User: The target is a gamma-glutamylcyclotransferase family protein from Planctomycetota.

Target sequence: MSQIVFVYGSLKRGWALHHLLQSSQFLGPARTQPLYRLFDLCRYPGLVEWPSGLSITGELYQVDADCLAILDDAEGVAEGYYARREIQLLPPAPAAHAWFWLGPVTGCPDCGDRWPRNTGGSF

Starting antibody Fv, numbered sequentially along each chain: VH: QITLKESGPTLVKPTQTLTLTCTVSGFELKDFSVHWIRQPPGKALEWLGVIFATGKVNYNAAFMSRLTITKDNSKNQVVLTMNNMDPVDTATYYCARAAGTRGRQAYWGQGTLVTVSS VL: DIQMTQSPSSLSASVGDRVTITCKASQDVYDMLAWYQQKPGKAPKLLIYDADALQTGVPDRFSGSGYGTDFTFTISSLQPEDIATYFCQQVLYYPLTFGQGTKLEIK

Folding the sequences together gives this model.
């Protein structure tokens, strides 16, 4: 059974885990309702529900059940690092799911509306 | 608490089929991926494949024509089958479970040496 | 397949020495690199993941660094129990691939 997923971190085009989506159909960019915050966990981001949050920028993909199993494994769902839940997108948008960070965010930089956060650094 | 243990024959003749069983405890196979890795004597580790929590598999292409990985969640067993064994397949075979995100193998069985010879 | 090249292939050092081992990937693996210790006759033991993160229960004399294609593993002060072979592994692309290993001996 296929599902639509919203990705905002390492699964995005140009990032480390994107190859896990190579056989999945890209459906376009998307933004969430302003109900979330995005934190920089050093090497990857964490999305958390936040009632007075931000609209997070990301990408939509249609994935089959085999791909979804691979993605859940890569996100450490069994270990409780992320949980896959429905996410509220700005319309028009399909129903979608995303991986929500379940760990602590105290002391983690806020990414604002997208990851990576704009640090202004370039070398 | 988390353990994996490989069992099966230690000697196999060329052309025979190898069957190894990985018996796990301390976690549920329905929730975690299990990998098979081998190490020929004195050589590098070779990744053979993975069976995911859902039962889907990904095999190393170098072995996929003769490799099958299956599991029985209720028996806590993951089974490796490798057809048409050759002396070059002599190796210690390990099963391992990933930990955390990003696929690293934190929990390994003790390994079982399989010798392929006439 | 991604090639993982370790150097040196073997190394002799004295107790207390700083030991450095390198691992080079044939293409970008970001920080998705692990280091393992394997003692004779034993299974590998995970020491470092995400290139620089210490696995629980591993002494802090072990460390790692790197990003992209070039990675370094360091033992800050070599101990007698550190006699082993050390392997890197990239965990980004299937098939997962290991370096050839570095055999470490006490002089």
């Amino acid at each position: 059974m296929s599902q639509i997923v919203f990705v905002y971190g390492s699964l995005k085009r140009g990032w480390a885990l994107h190859h896990l989506l190579q056989s999945s159909q890209f459906l376009g960019p998307a933004r969430t309702q302003p109900l979330y915050r995005l934190f920089d966990l050093c090497r990857y981001p964490g999305l958390v529900e936040w009632p007075s949050g931000l609209s997070i920028t990301g990408e939509l993909y249609q994935v089959d059940a085999d791909c979804l199993a691979i993605l859940d494994d890569a996100e450490g769902v069994a270990e409780g690092y992320y949980a896959r839940r429905e996410i509220q997108l700005l319309p028009p948008a399909p129903a979608a799911h995303a991986w929500f960070w379940l760990g602590p965010v105290t002391g983690c930089p806020d990414c604002g509306d997208r990851w990576p956060r704009n640090t202004g650094g370039s070398f | 608490q988390i353990t994996l243990k490989e069992s099966g024959p230690t000697l196999v003749k060329p052309t025979q089929t190898l069957t190894l069983t990985c018996t796990v405890s301390g976690f549920e196979l329905k929730d975690f991926s299990v990998h098979w890795i081998r190490q020929p004597p004195g050589k590098a580790l070779e990744w053979l494949g993975v069976i995911f929590a859902t039962g889907k598999v990904n095999y190393n292409a170098a072995f996929m024509s003769r490799l099958t990985i299956t599991k029985d969640n209720s028996k806590n067993q993951v089974v490796l089958t490798m057809n048409n064994m050759d002396p070059v397949d002599t190796a210690t075979y390990y099963c391992a479970r990933a930990a955390g995100t990003r696929g690293r193998q934190a929990y390994w069985g003790q390994g079982t040496l399989v010798t392929v010879s006439s | 397949d991604i090639q993982m090249t370790q150097s040196p292939s073997s190394l002799s050092a004295s107790v207390g020495d700083r030991v450095t081992i390198t691992c080079k990937a044939s293409q970008d693996v970001y920080d998705m690199l692990a280091w393992y210790q394997q003692k004779p006759g034993k299974a590998p033991k995970l020491l470092i993941y995400d290139a620089d993160a210490l696995q629980t229960g591993v002494p802090d004399r072990f460390s790692g660094s790197g990003y992209g294609t070039d990675f370094t593993f360091t033992i800050s002060s070599l101990q007698p129990e550190d006699i082993a072979t050390y392997f890197c592994q990239q965990v980004l692309y299937y098939p997962l691939t290991f370096g050839q290993g570095t055999k470490l001996e006490i002089k």

Model: All the structures and outcomes discussed here are computed predictions, not laboratory measurements.

User: The first step changes T to N at VH position 54 and M to F at VL position 32. The start has no reliable pose, so the old contacts are unknown. Does this pair tend to improve or spoil binding?

Model: It is predicted to improve binding greatly, and both mutations enter the running best. VH N54 hydrogen-bonds to the target's D66 and rests against A69, while VL F32 lies against the target's A16 and L17. Anchoring two separate patches may settle the pose, though neither mutation can be credited alone.

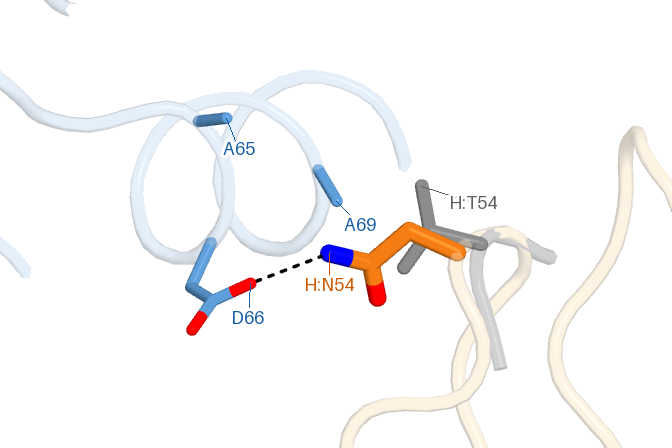
T to N at VH position 54 beside target A65, D66 and A69, with the old side chain gray, the new one orange and target residues blue. The close-ups each come from a single predicted structure, whose polar contacts are dashed; the text follows the consensus of the predictions, so the two can differ.

User: VH R97 forms a salt bridge with target E79. VH R102 touches target Y44, hydrogen-bonds to S10 and shares a backbone hydrogen bond with A74. With R to N at position 97 and R to F at position 102, how would the binder fare?

Model: Likely far worse than the running best. VH N97 has no lasting contact, VH F102 sits against target A74 and E75, and VH N54 loses its hydrogen bond. Removing two positive charges near an acidic surface is a plausible cause.

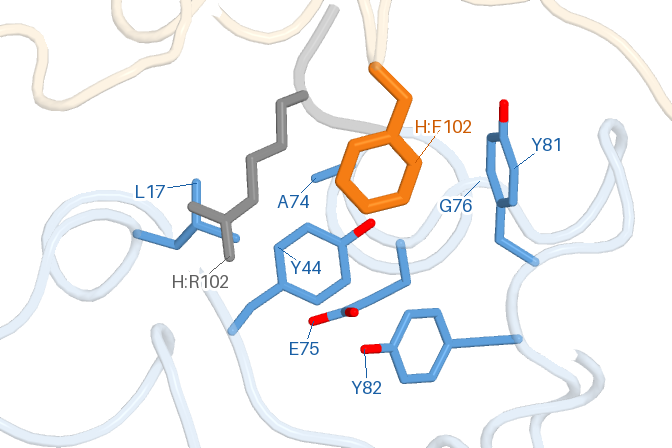
R to F at VH position 102, with target Y44, A74 and E75.

User: VH F52 touches target I70 and D73. VL L92 touches target A16 and H19, with a backbone hydrogen bond to the latter. Can F to V at VH position 52 plus L to Y at VL position 92 be regarded as beneficial?

Model: No, the pair is predicted to be highly detrimental, and no dependable pose emerges. Valine may be too short or tyrosine too bulky, but their effects cannot be separated.

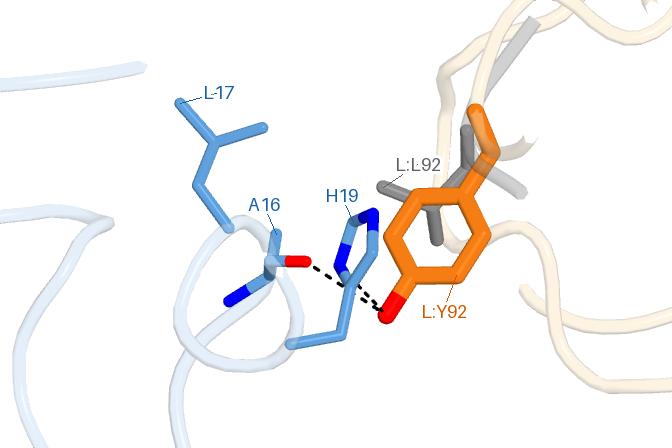
L to Y at VL position 92, with target A16, L17 and H19.

User: VL Y30 rests on target A16. Does Y to T at position 30 tend to help or harm binding?

Model: It tends to harm predicted binding. VL T30 still touches A16, while VH N54 loses its hydrogen bond to target D66. The ring may help orient the binder, but the local contacts do not explain the drop.

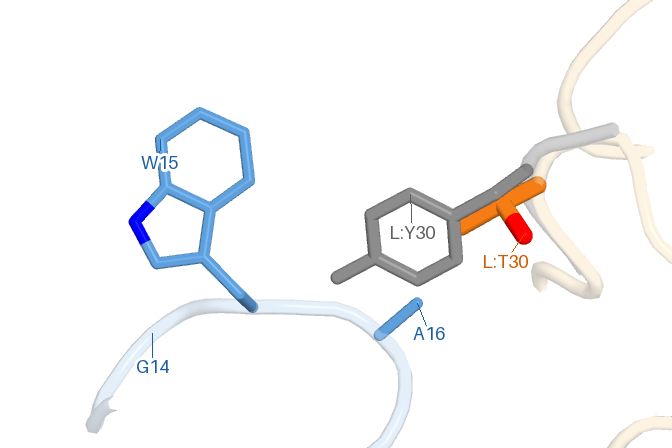
Y to T at VL position 30, with target G14, W15 and A16.

User: Were the binder to carry F to I at VH position 52, replacing the ring against target I70 and D73, how would it fare?

Model: Likely worse than the running best. VH I52 keeps target I70 but trades D73 for A69. A flat ring probably covers this helix better than a branched side chain does.

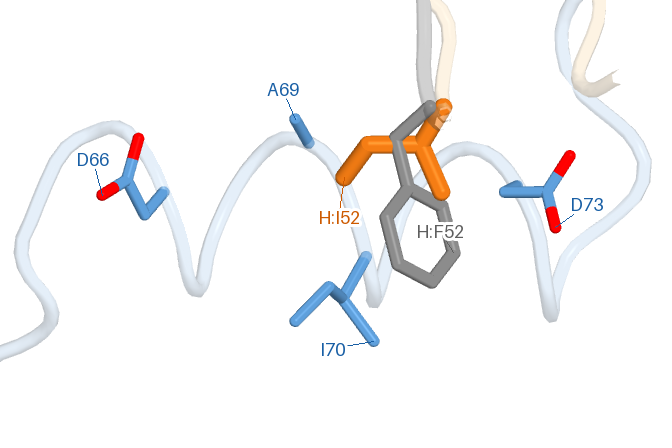
F to I at VH position 52, with target A69, I70 and D73.

User: VH S33 hydrogen-bonds to target D73, and VH R102 engages target S10, Y44 and A74. Is S to K at position 33, together with R to F at position 102, beneficial?

Model: No, it is computed to be strongly detrimental. VH K33 forms a salt bridge with D73, and VH F102 meets target Y44, A74, E75, G76, Y81 and Y82. These contacts look favorable and do not explain the result. Losing the arginine's hydrogen bonds may matter, since both variants with VH F102 fare badly, but neither isolates it.

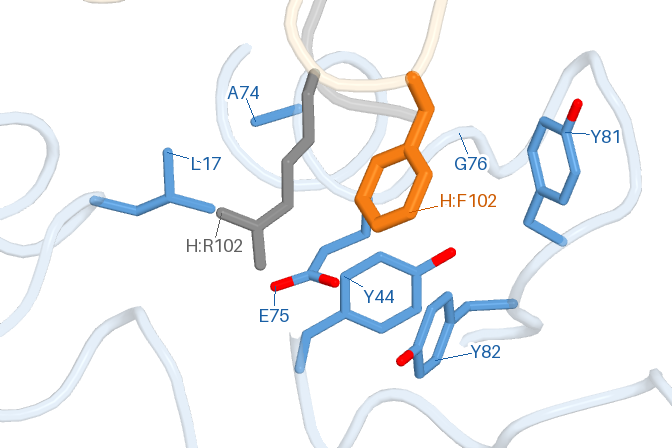
R to F at VH position 102, with target Y44, E75, Y81 and Y82.

User: VL Y30 and L92 both touch target A16, and L92 also holds target H19. Do Y to R at position 30 and L to T at position 92 tend to improve or spoil binding?

Model: They are expected to spoil it badly. The binder has no reliable placement, so there are no new contacts to read. More polar side chains may weaken the nonpolar packing around A16.

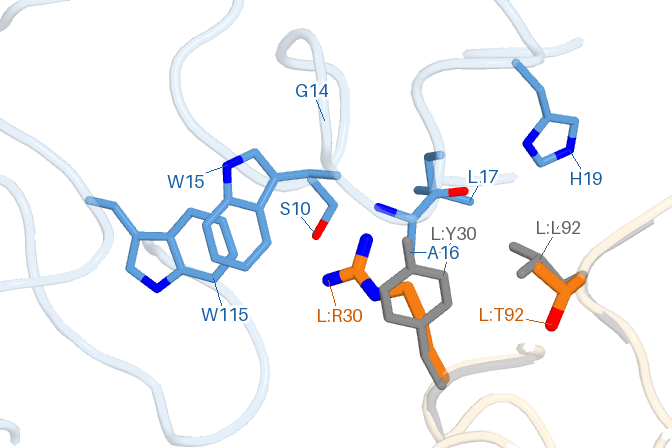
Y to R at VL position 30 and L to T at VL position 92, laid onto the earlier design's pose near target A16, L17 and H19.

User: VH N54 hydrogen-bonds to target D66 and touches A69. How would N to S at position 54 compare with the running best?

Model: Likely worse. VH S54 only grazes A69 and makes no bond to D66, suggesting that serine is too short to reach this helix well.

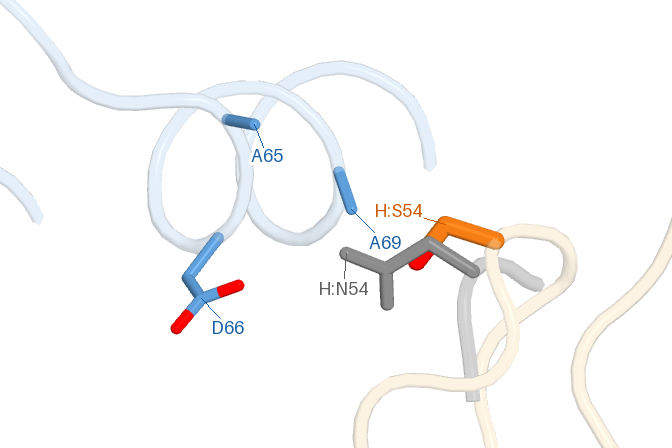
N to S at VH position 54, with target A65, D66 and A69.

User: VH T101, in CDR-H3, touches target E75, Y81 and Y82. Can T to F at position 101 be regarded as beneficial?

Model: Yes, the predicted benefit is large, and the mutation joins the running best. VH F101 keeps those contacts, adds target Y44 and G76, and makes a backbone hydrogen bond to E79. VH Q105 now touches E79 too. The ring probably fills a tyrosine-lined hollow that threonine only partly occupies.

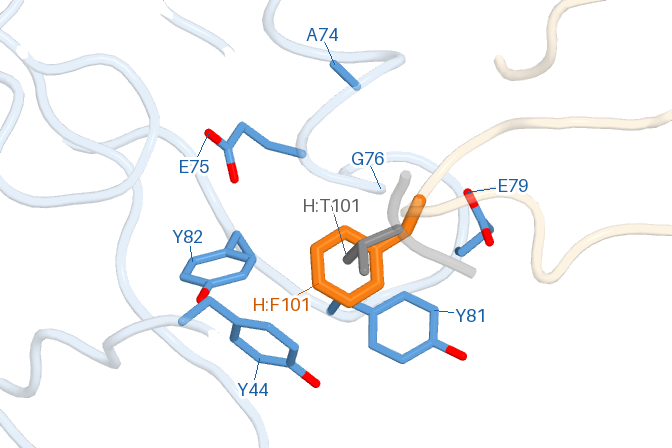
T to F at VH position 101, with target Y44, E79, Y81 and Y82.

User: With VH F101 now among those target tyrosines, does F to L at position 101 tend to improve or spoil binding?

Model: It spoils modelled binding severely. VH L101 retains target Y44, E75, Y81 and Y82 but loses G76 and the bond to E79. VH R104 lets go of target Y44 and Y81, and VH Q105 of E79. New links from VH R97 and G100 to target E79, and from VH R102 to target R43, apparently cannot compensate. Ring shape seems to matter beyond hydrophobicity.

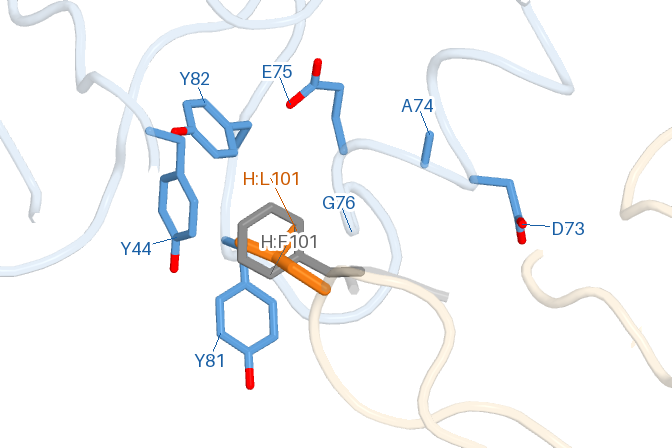
F to L at VH position 101, with target Y44, G76, Y81 and Y82.

User: How would the binder fare with F to G at VH position 101 and Y to D at VL position 30, replacing the rings against the target's tyrosines and A16, respectively?

Model: Likely far worse than the running best. VL D30 still touches A16, but VH G101 merely brushes the target, and VH R104 and Q105 lose the same contacts again. An emptied hollow probably contributes, although the VL mutation may also cost something.

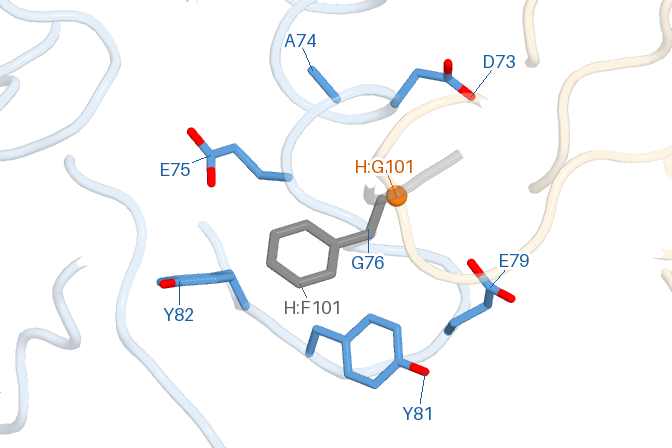
F to G at VH position 101, with target E75, G76, Y81 and Y82.

User: VH K30 has no stable target contact, while VH F101 sits among the target's tyrosines. Is K to A at position 30 with F to L at position 101 beneficial?

Model: No, it is predicted to be very detrimental. VH A30 makes no lasting contact either, and VH L101 packs as it does alone, with similar changes around it. Leucine by itself gives a large drop, so the effect of alanine is unclear.

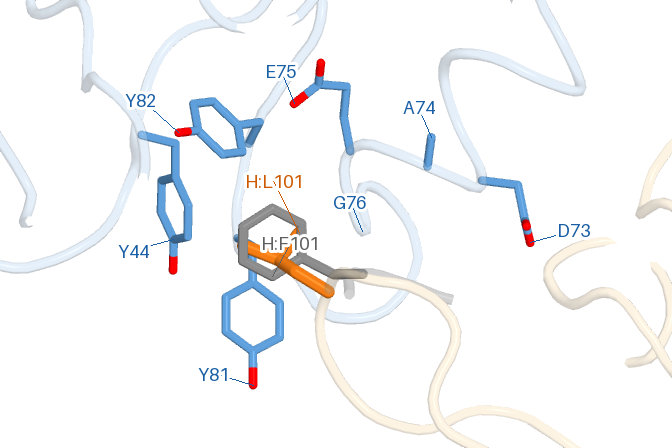
F to L at VH position 101, with target Y44, E75, Y81 and Y82.

User: In the running best, VH N54 now touches only target A69. Does N to Y at position 54 tend to improve or spoil binding?

Model: It seems to do neither in the predictions, so asparagine stays. VH Y54 also rests on A69. Together with the serine result, this suggests that reaching the helix matters and extra bulk is tolerated.

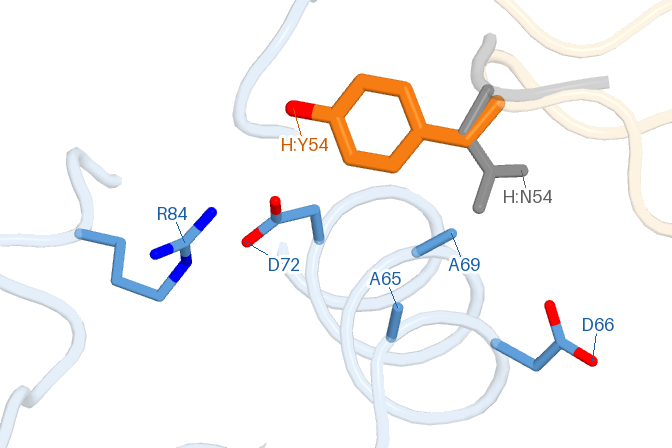
N to Y at VH position 54, with target D66, A69 and D72.

User: VH F32 lies against target A78 and E79, and VH G100 skims target D73, A74 and E79. How would the binder fare with F to W at position 32 and G to D at position 100?

Model: Likely far worse than the running best, with no trustworthy pose. Aspartate may be repelled by D73 and E79, or tryptophan may crowd its site. This step cannot distinguish the two.

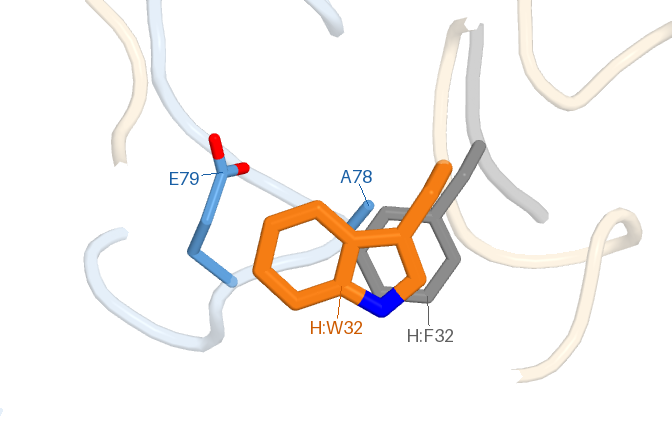
F to W at VH position 32, with target A78 and E79.

User: Which design ranks best overall?

Model: The one carrying T to N at VH position 54, T to F at VH position 101 and M to F at VL position 32. It has a confidently modelled interface and is predicted to bind far better than the start.

Its sequence: VH: QITLKESGPTLVKPTQTLTLTCTVSGFELKDFSVHWIRQPPGKALEWLGVIFANGKVNYNAAFMSRLTITKDNSKNQVVLTMNNMDPVDTATYYCARAAGFRGRQAYWGQGTLVTVSS VL: DIQMTQSPSSLSASVGDRVTITCKASQDVYDFLAWYQQKPGKAPKLLIYDADALQTGVPDRFSGSGYGTDFTFTISSLQPEDIATYFCQQVLYYPLTFGQGTKLEIK

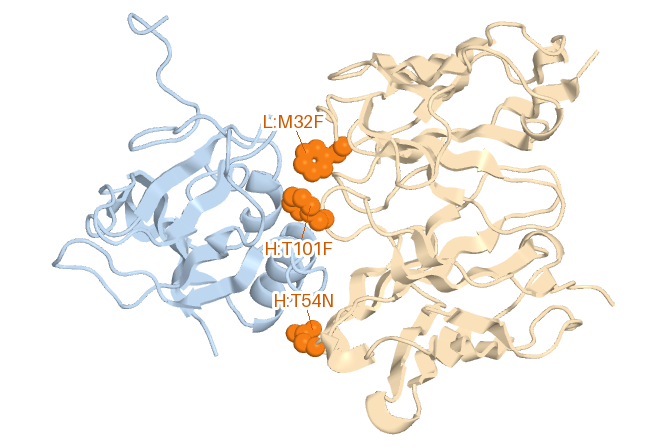
The whole final complex, with the target pale blue, the binder pale orange and side chains that differ from the start as orange spheres.

User: What does this target want from a binder?

Model: The predictions favor aromatic rings at three positions tested singly: phenylalanine at VH 101 among target Y44, Y81 and Y82, phenylalanine at VH 52 against target I70 and D73, and tyrosine at VL 30 beside target A16. At VH 54, either asparagine or tyrosine reaches target A69.

With support only from paired mutations, they also favor hydrophobic VL F32 and L92 over the target's A16, L17 and H19 patch, and VH R102 beside target Y44. Polar contacts complete the modelled interface, though none is tested alone: VH S33 hydrogen-bonds to target D73, VH R104 to target Y44, and VL D31 and D52 form salt bridges with target R43.

The predictions argue against replacing the three rings with smaller side chains or shortening VH 54 to serine. More tentatively, they disfavor removing the CDR-H3 arginines at VH 97 and 102, or placing a negative charge at VH 100 beside the target's acidic D73 and E79.